# Residue replacements in a minibinder against antibiotic biosynthesis monooxygenase

The target was antibiotic biosynthesis monooxygenase from Paracoccaceae.

Target sequence: MHFIVNHLPIRADADWPEMARRFGDFAAGLKVSRPGVTSALLLRAGEEEAIVIVGYADLATLKDVSSNVAAPWFAENIRPYLSGPAARSVGEMLAGFA

Starting binder sequence: SKERRKELGRLAMELYEELEKKGAFLWEDHYVYNSNLSEEDLKEFIAKMEKLAKEEPEDKYEKFVFQQFKEFAAELKKKLKELQ

Here is the predicted structure of the unmutated complex.
């Protein structure tokens, strides 16, 4: 199982309820259409700070979904709320549950 | 400073918007490049990324982002050499 973790600087004037609604709708769609997506989370980490975590069953699913579905969607729907680029990390789950 | 961070953020977001219009995305575990990036485009994007990455990072966030710019510029340089 693999995770993409994005640390997002959020604009001071961002509409958090609307950003969260957009993400929630996208995540619900992924759960139905892409069974290899194991989790999709938007966390508020501060007034101008969000964390997005997406889990994938394997690297093949991560590569396919992140490039062909998530990235185009994110660029259109979430990037308008950002005050700067995401800091992105990719990790394999070695322990725990999701 | 606050003014510096705001300006760097603005310039970086403009660069990402330009890249995305040409089908390049920075959010993936590999760089998704459509073959539509011209040699001129590659040179321009490399120069802009290197300029932004020359700034001294003020915190962990900037350190991460500047390193991402350096890595992406290196990938674009590899593509540029393939065209030359």
């Amino acid at each position: 199982m693999h995770f993409i973790v994005n640390h997002l600087p959020i604009r001071a004037d961002a509409d958090w309820p609307e950003m969260a609604r957009r993400f929630g709708d996208f995540a619900a769609g992924l759960k139905v259409s892409r069974p290899g997506v194991t989790s999709a989370l938007l966390l508020r980490a501060g007034e101008e700070e969000a964390i997005v975590i997406v889990g994938y069953a394997d690297l093949a699913t991560l590569k396919d979904v992140s490039s062909n579905v998530a990235a185009p969607w994110f660029a259109e729907n979430i990037r308008p709320y950002l005050s700067g680029p995401a800091a992105r990390s990719v990790g394999e789950m070695l322990a725990g549950f999701a | 400073s606050k003014e510096r961070r705001k300006e760097l953020g603005r310039l970086a977001m403009e660069l990402y918007e330009e890249l995305e219009k040409k089908g390049a995305f920075l959010w993936e575990d590999h760089y998704v490049y459509n073959s539509n990036l011209s040699e001129e485009d590659l040179k321009e994007f490399i120069a802009k990324m290197e300029k932004l990455a020359k700034e001294e990072p003020e915190d962990k966030y900037e350190k991460f982002v500047f390193q991402q710019f350096k890595e992406f510029a290196a990938e674009l340089k590899k593509k540029l050499k393939e065209l030359q």

All structures and binding outcomes below were computed rather than measured.

## Candidate 1: F64V

In the starting design, which served as the first reference, F64 of helix 3 lay against target A87. Under F64V, the interface was predicted to become stronger, and the variant became the reference. Valine kept the A87 contact, and binder F69 now reached target P85. The smaller side chain may have let the helix settle more closely.

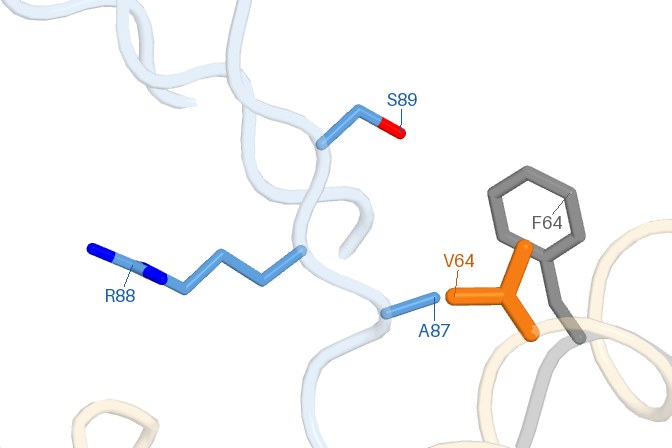
F64V beside target A87, R88 and S89, with the old side chain gray, the new one orange and target residues blue. The close-ups each come from a single predicted structure, whose polar contacts are dashed; only those that persist from model to model count as bonds in the text.

## Candidate 2: Y16K

Binder Y16, in helix 1, rested on target P85. The predicted effect of Y16K on affinity was severely detrimental, and the reference was kept. No reliable binding arrangement emerged. A flexible, charged lysine was probably a poor substitute for an aromatic ring against proline.

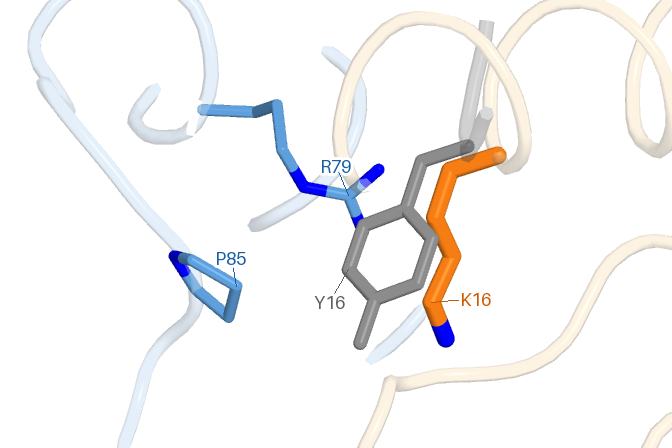
Y16K with target R79 and P85.

## Candidate 3: G9N/E28G

Binder G9, in helix 1, grazed target S83, G84 and P85, while E28, in the following loop, brushed target N6, L8, A86 and R88. The modelled interaction of the G9N/E28G variant gained strength over the reference, and both replacements were carried forward.

N9 packed against target G84 and P85, whereas G28 made only marginal contact. Binder M13 gained target L82, and binder W27 reached target L8 and hydrogen-bonded to target N6, although binder F25 lost target P72. Asparagine may have filled a gap, or glycine relaxed the loop, but neither was tested alone.

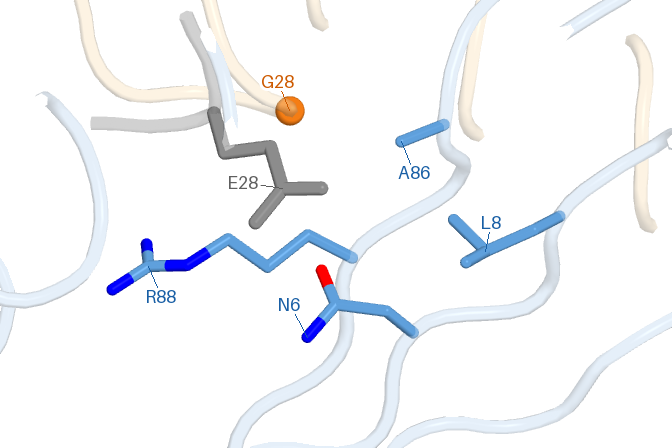
E28G with target N6, L8, A86 and R88.

## Candidate 4: E39K

Binder E39, in helix 2, had no persistent contact with the target. E39K was expected to leave affinity essentially intact and was not adopted. Lysine also stayed off the interface, which probably explained why the charge reversal mattered little, even though binder W27 picked up target R79.

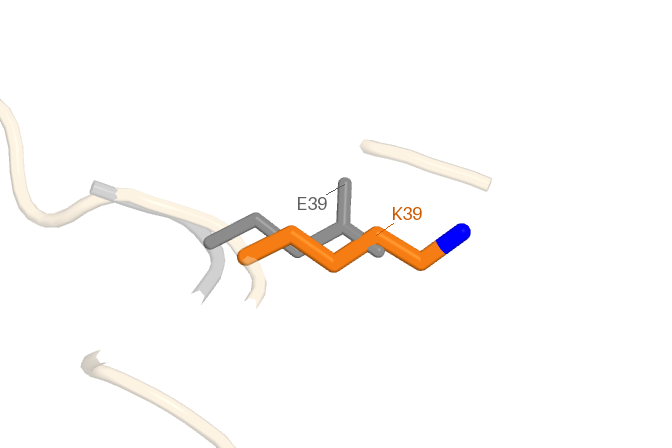
E39K, with no target residue near enough to draw.

## Candidate 5: Q68I

Binder Q68, in helix 3, hydrogen-bonded to the backbone of target A86 and R88. Under Q68I, the interface was predicted to become weaker, so glutamine stayed.

Isoleucine only skimmed A86. Among other shifts, binder W27 lost its hydrogen bond to target N6, and binder F69 left target P85. The likeliest cause of the decline was that a hydrocarbon side chain cannot satisfy exposed backbone groups as an amide can.

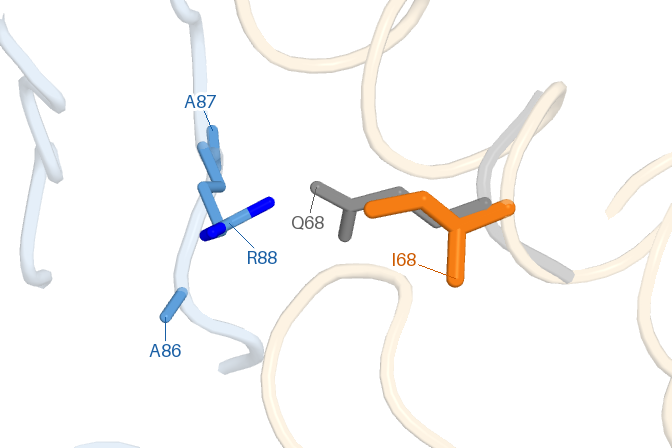
Q68I with target A86, A87 and R88.

## Candidate 6: D29Q

Binder loop residue D29 lay against target R88 and formed a salt bridge with it. The computed effect of D29Q on affinity was beneficial, and the variant became the reference. Glutamine kept the packing without the salt bridge, so the contacts did not explain the gain. A neutral amide may have cost less to remove from water.

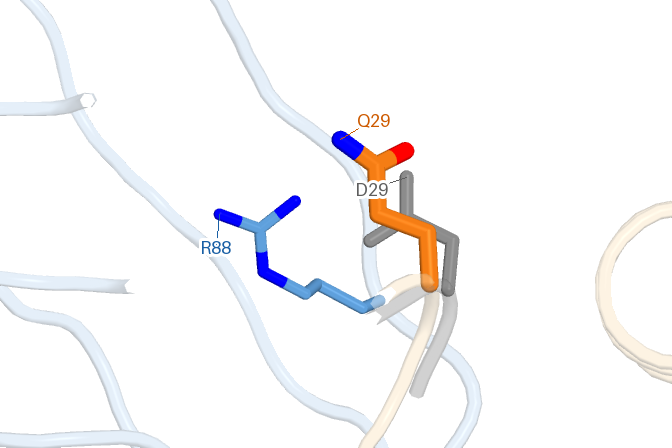
D29Q with target R88.

## Candidate 7: Q29N/Y61R

Binder Q29 touched target R88. Binder Y61, in helix 3, packed against target H7, P9 and A87 and hydrogen-bonded to the backbone of target P85. The predicted interaction of the Q29N/Y61R variant lost a great deal of strength against the reference, and the pair was discarded. The binder could not be placed with confidence, and this candidate alone could not show which replacement was responsible.

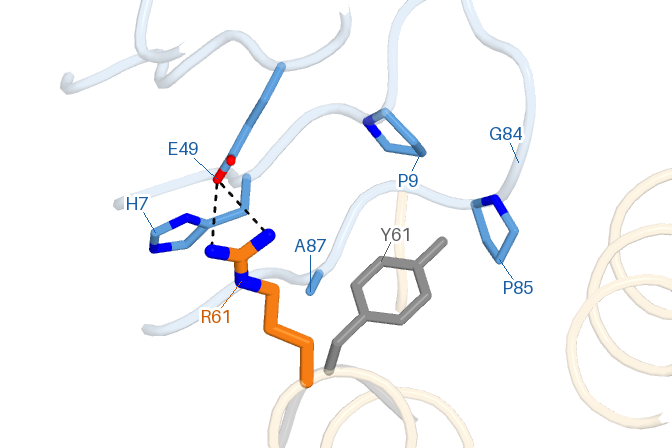
Y61R with target H7, P9, E49, G84, P85 and A87.

## Candidate 8: Y61R

Binder Y61, seated among target H7, P9, P85 and A87, was next replaced alone. Y61R was expected to lower affinity sharply and was not retained. Again no dependable complex was obtained, so Y61R sufficed for a large loss without Q29N. Arginine presumably could not reproduce tyrosine's combination of ring packing and a well-placed hydrogen bond.

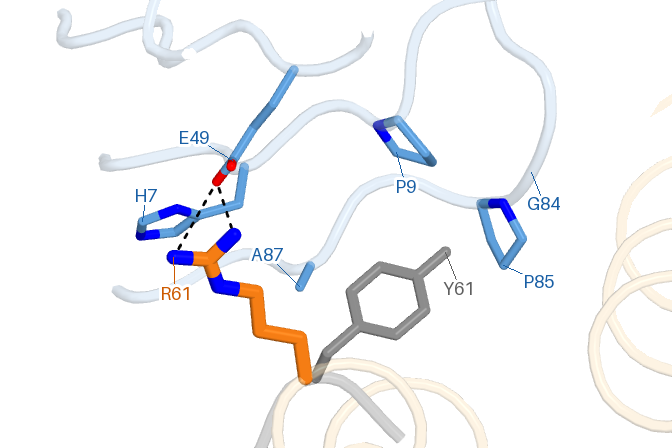
Y61R among target H7, P9, E49, G84, P85 and A87.

## Candidate 9: Y61R/V65F

Binder V65, one helical turn from Y61, shared its contacts with target P85 and A87. Under Y61R/V65F, the interface was predicted to become much weaker, and the reference stood. The binding geometry was uncertain. A ring at position 65 evidently did not make up for the one removed at 61.

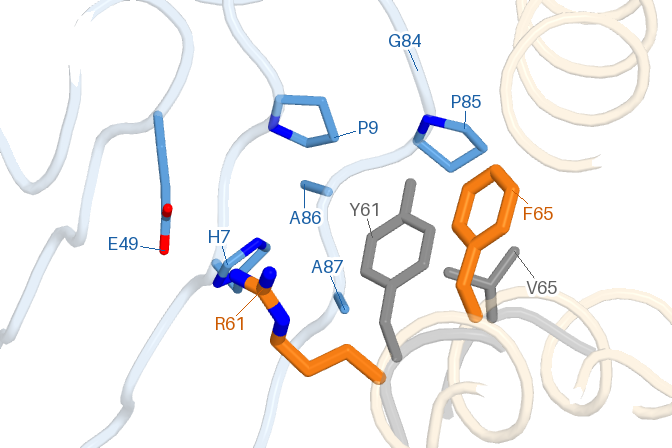
Y61R/V65F laid onto the earlier design's pose, with target H7, P9, E49 and G84 through A87.

## Candidate 10: V65F

Binder V65, against target P85 and A87, was then replaced with Y61 intact. The predicted effect of V65F on affinity was strongly detrimental, and valine was kept.

Phenylalanine touched P85 but not A87. Binder M13 lost target P85, binder Y16 lost target R79, and binder W27 lost its hydrogen bond to target N6. These scattered losses suggested that the ring was too bulky and wedged the surfaces apart.

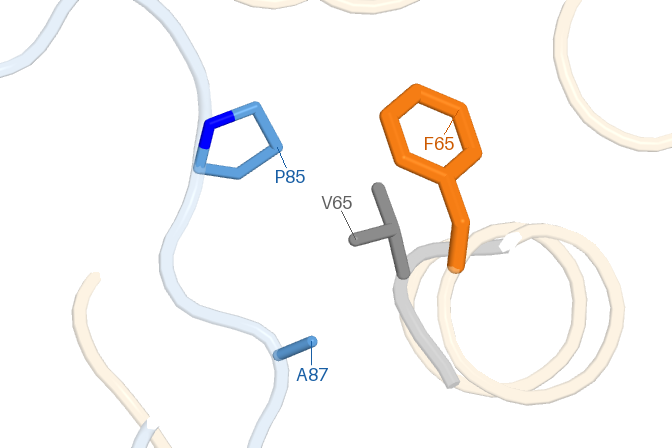
V65F with target P85 and A87.

## Candidate 11: F69L

Binder F69, in helix 3, contacted target P85. The modelled interaction of the F69L variant lost strength against the reference, which was retained. Leucine made no lasting target contact, although binder W27 gained target R79. The smaller side chain probably fell short of the proline.

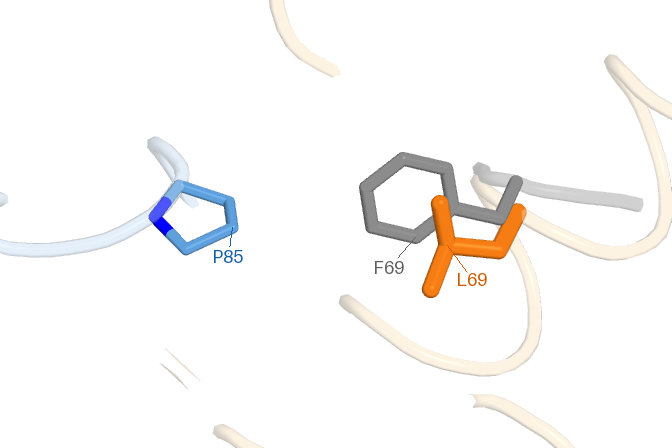
F69L with target P85.

## Candidate 12: L26N/H30M

In the binder loop, L26 grazed target A75, while H30 packed against target S67, A71 and R88 and hydrogen-bonded to S67 and R88. L26N/H30M was expected to raise affinity, and the variant became the reference.

N26 only brushed target A71, and M30 lay on target A86 and R88. Target R79 exchanged its contacts with binder M13 and Y16 for packing with W27 and a salt bridge with E17. Binder N9 gained contact with target P85, while M13 left target S83. Flexible, nonpolar methionine may have reseated the loop, but neither replacement could be credited separately.

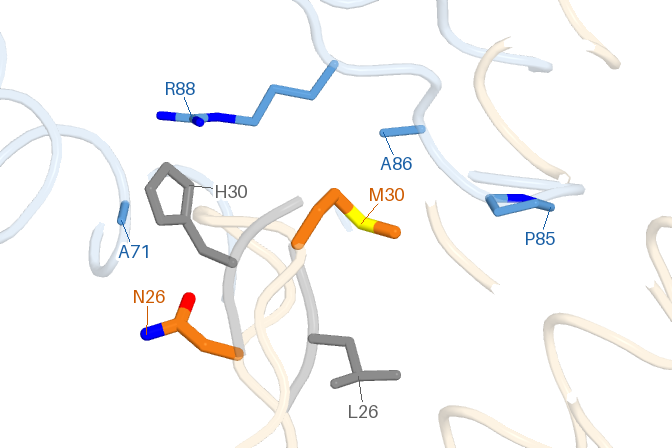
L26N/H30M, with the old binder laid onto the new pose, beside target A71, P85, A86 and R88.

## Candidate 13: K6R/W27M

Binder K6, in helix 1, had no stable target contact, whereas loop residue W27 covered target A75 and R79. Under K6R/W27M, the interface was predicted to become weaker, and neither replacement was kept.

R6 stayed off the interface, and M27 held only R79. Binder E20 gained a salt bridge to that arginine, while binder M13 lost target L82. Removal of the broad indole ring was the likelier cause, though it was not isolated.

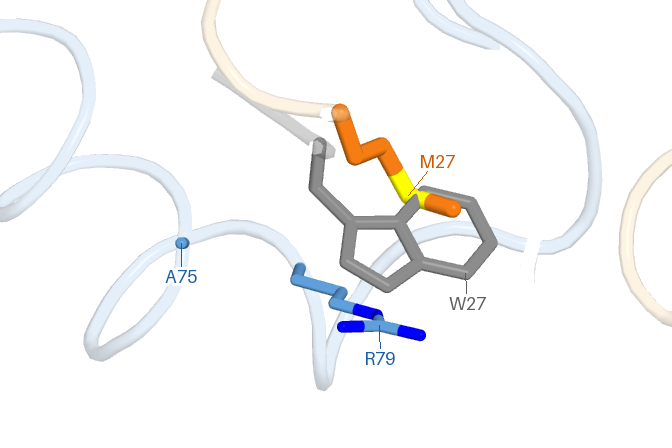
W27M with target A75 and R79.

## Candidate 14: Y61R

In the updated reference, binder Y61 still contacted target H7, P9, A87 and the P85 backbone. The computed effect of Y61R on affinity was detrimental, and tyrosine stayed.

Arginine formed a salt bridge with target E49 in place of those contacts. Binder M30 shifted from target R88 to P85, binder V65 lost target A87, and binder Q68 lost its bond to the R88 backbone. The new charge pair apparently did not repay these losses.

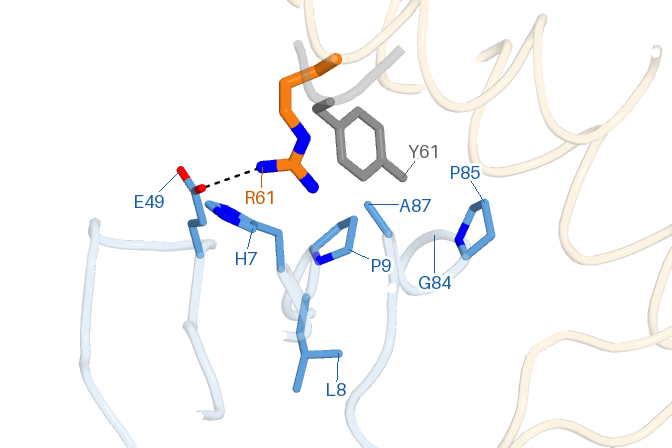
Y61R with target H7, L8, P9, E49, G84, P85 and A87.

## Candidate 15: W27M/V65F

Binder W27 rested on target A75 and R79, and binder V65 on target P85 and A87. The predicted interaction of the W27M/V65F variant lost much strength against the reference, and the pair was dropped. No credible placement was found. Crowding by F65 would fit candidate 10, although W27M may have contributed.

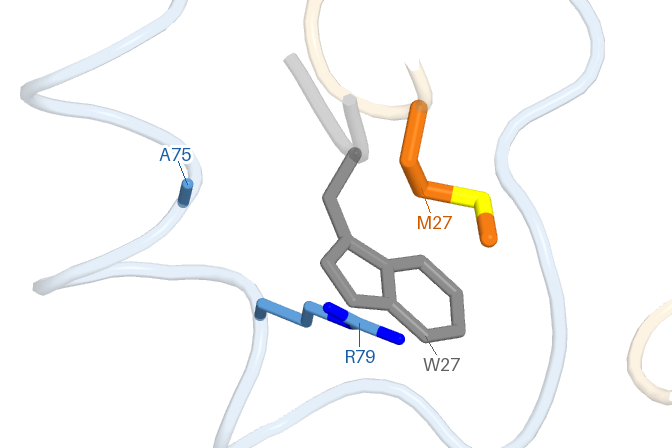
W27M beside target A75 and R79.

## Candidate 16: K60I/Y61R

Binder K60, in helix 3, had no consistent target contact, while its neighbor Y61 engaged target H7, P9, P85 and A87. K60I/Y61R was expected to lower affinity and was not adopted. I60 likewise found no steady partner, R61 touched only H7, and binder N9 lost target P85. As in candidate 14, removing the tyrosine probably accounted for the decline.

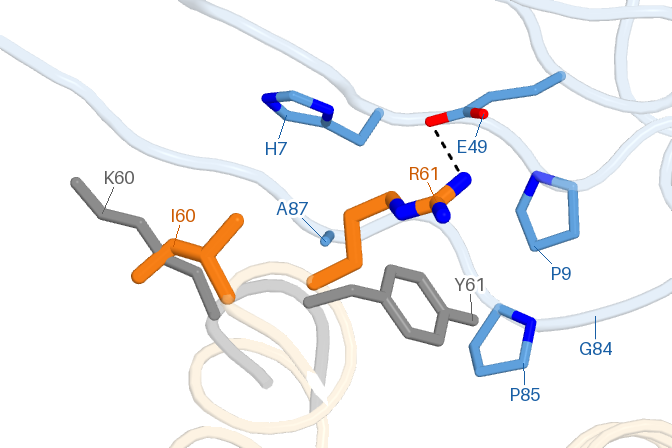
K60I/Y61R with target H7, P9, E49, G84, P85 and A87.

## Candidate 17: A12G/W27M

Binder A12, in helix 1, sat against target P85, and binder W27 against target A75 and R79. Under A12G/W27M, the interface was predicted to become weaker, and the reference was unchanged.

G12 scarcely reached P85, and M27 kept only R79. Binder M13 lost target L82 and binder M30 lost target A86, while binder E20 gained a salt bridge to R79. Reduced packing at either site, or glycine's tendency to loosen helices, could have been responsible.

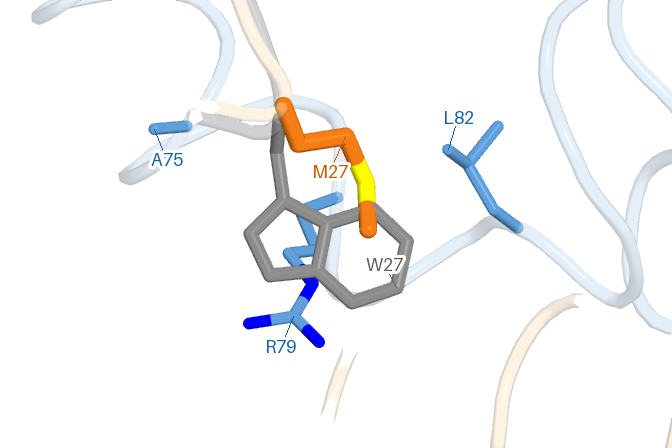
W27M with target A75, R79 and L82.

## Final design and target preferences

The best design was candidate 12, carrying G9N/L26N/E28G/D29Q/H30M/F64V. It was predicted to bind far better than the start, with a confidently modelled interface.

Final binder sequence: SKERRKELNRLAMELYEELEKKGAFNWGQMYVYNSNLSEEDLKEFIAKMEKLAKEEPEDKYEKVVFQQFKEFAAELKKKLKELQ

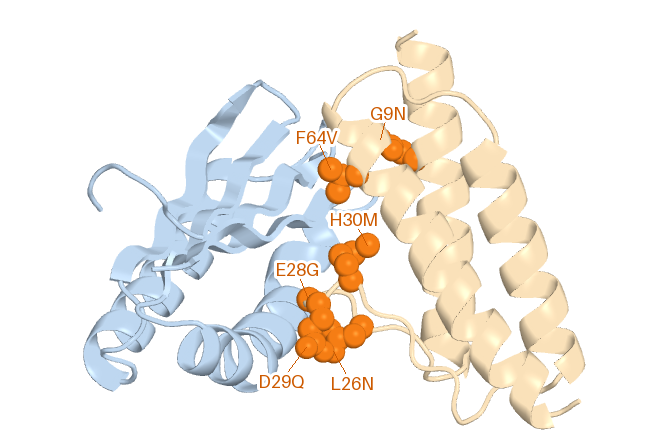
The final complex, with the target pale blue, the binder pale orange and side chains that differ from the start as orange spheres.

The predictions favored close, largely uncharged packing along target G84 to R88. Binder N9, A12, M13, Y16 and V65 surrounded target P85, while binder Y61, V64 and V65 covered target A87. Single replacements supported aromatic residues at binder positions 16 and 69, tyrosine at 61 for both packing and a backbone hydrogen bond, and compact valines at 64 and 65. They also supported glutamine at 68, which bonded to the target backbone, and at 29, which finally lay against target S67 and A71.

Support for binder N9, N26, W27, G28 and M30 came only from combined replacements, and the salt bridge from binder E17 to target R79 was never tested directly. The predictions argued against exchanging the interface tyrosines for long, positively charged residues, adding bulk at 65, shrinking 69 or making 68 nonpolar.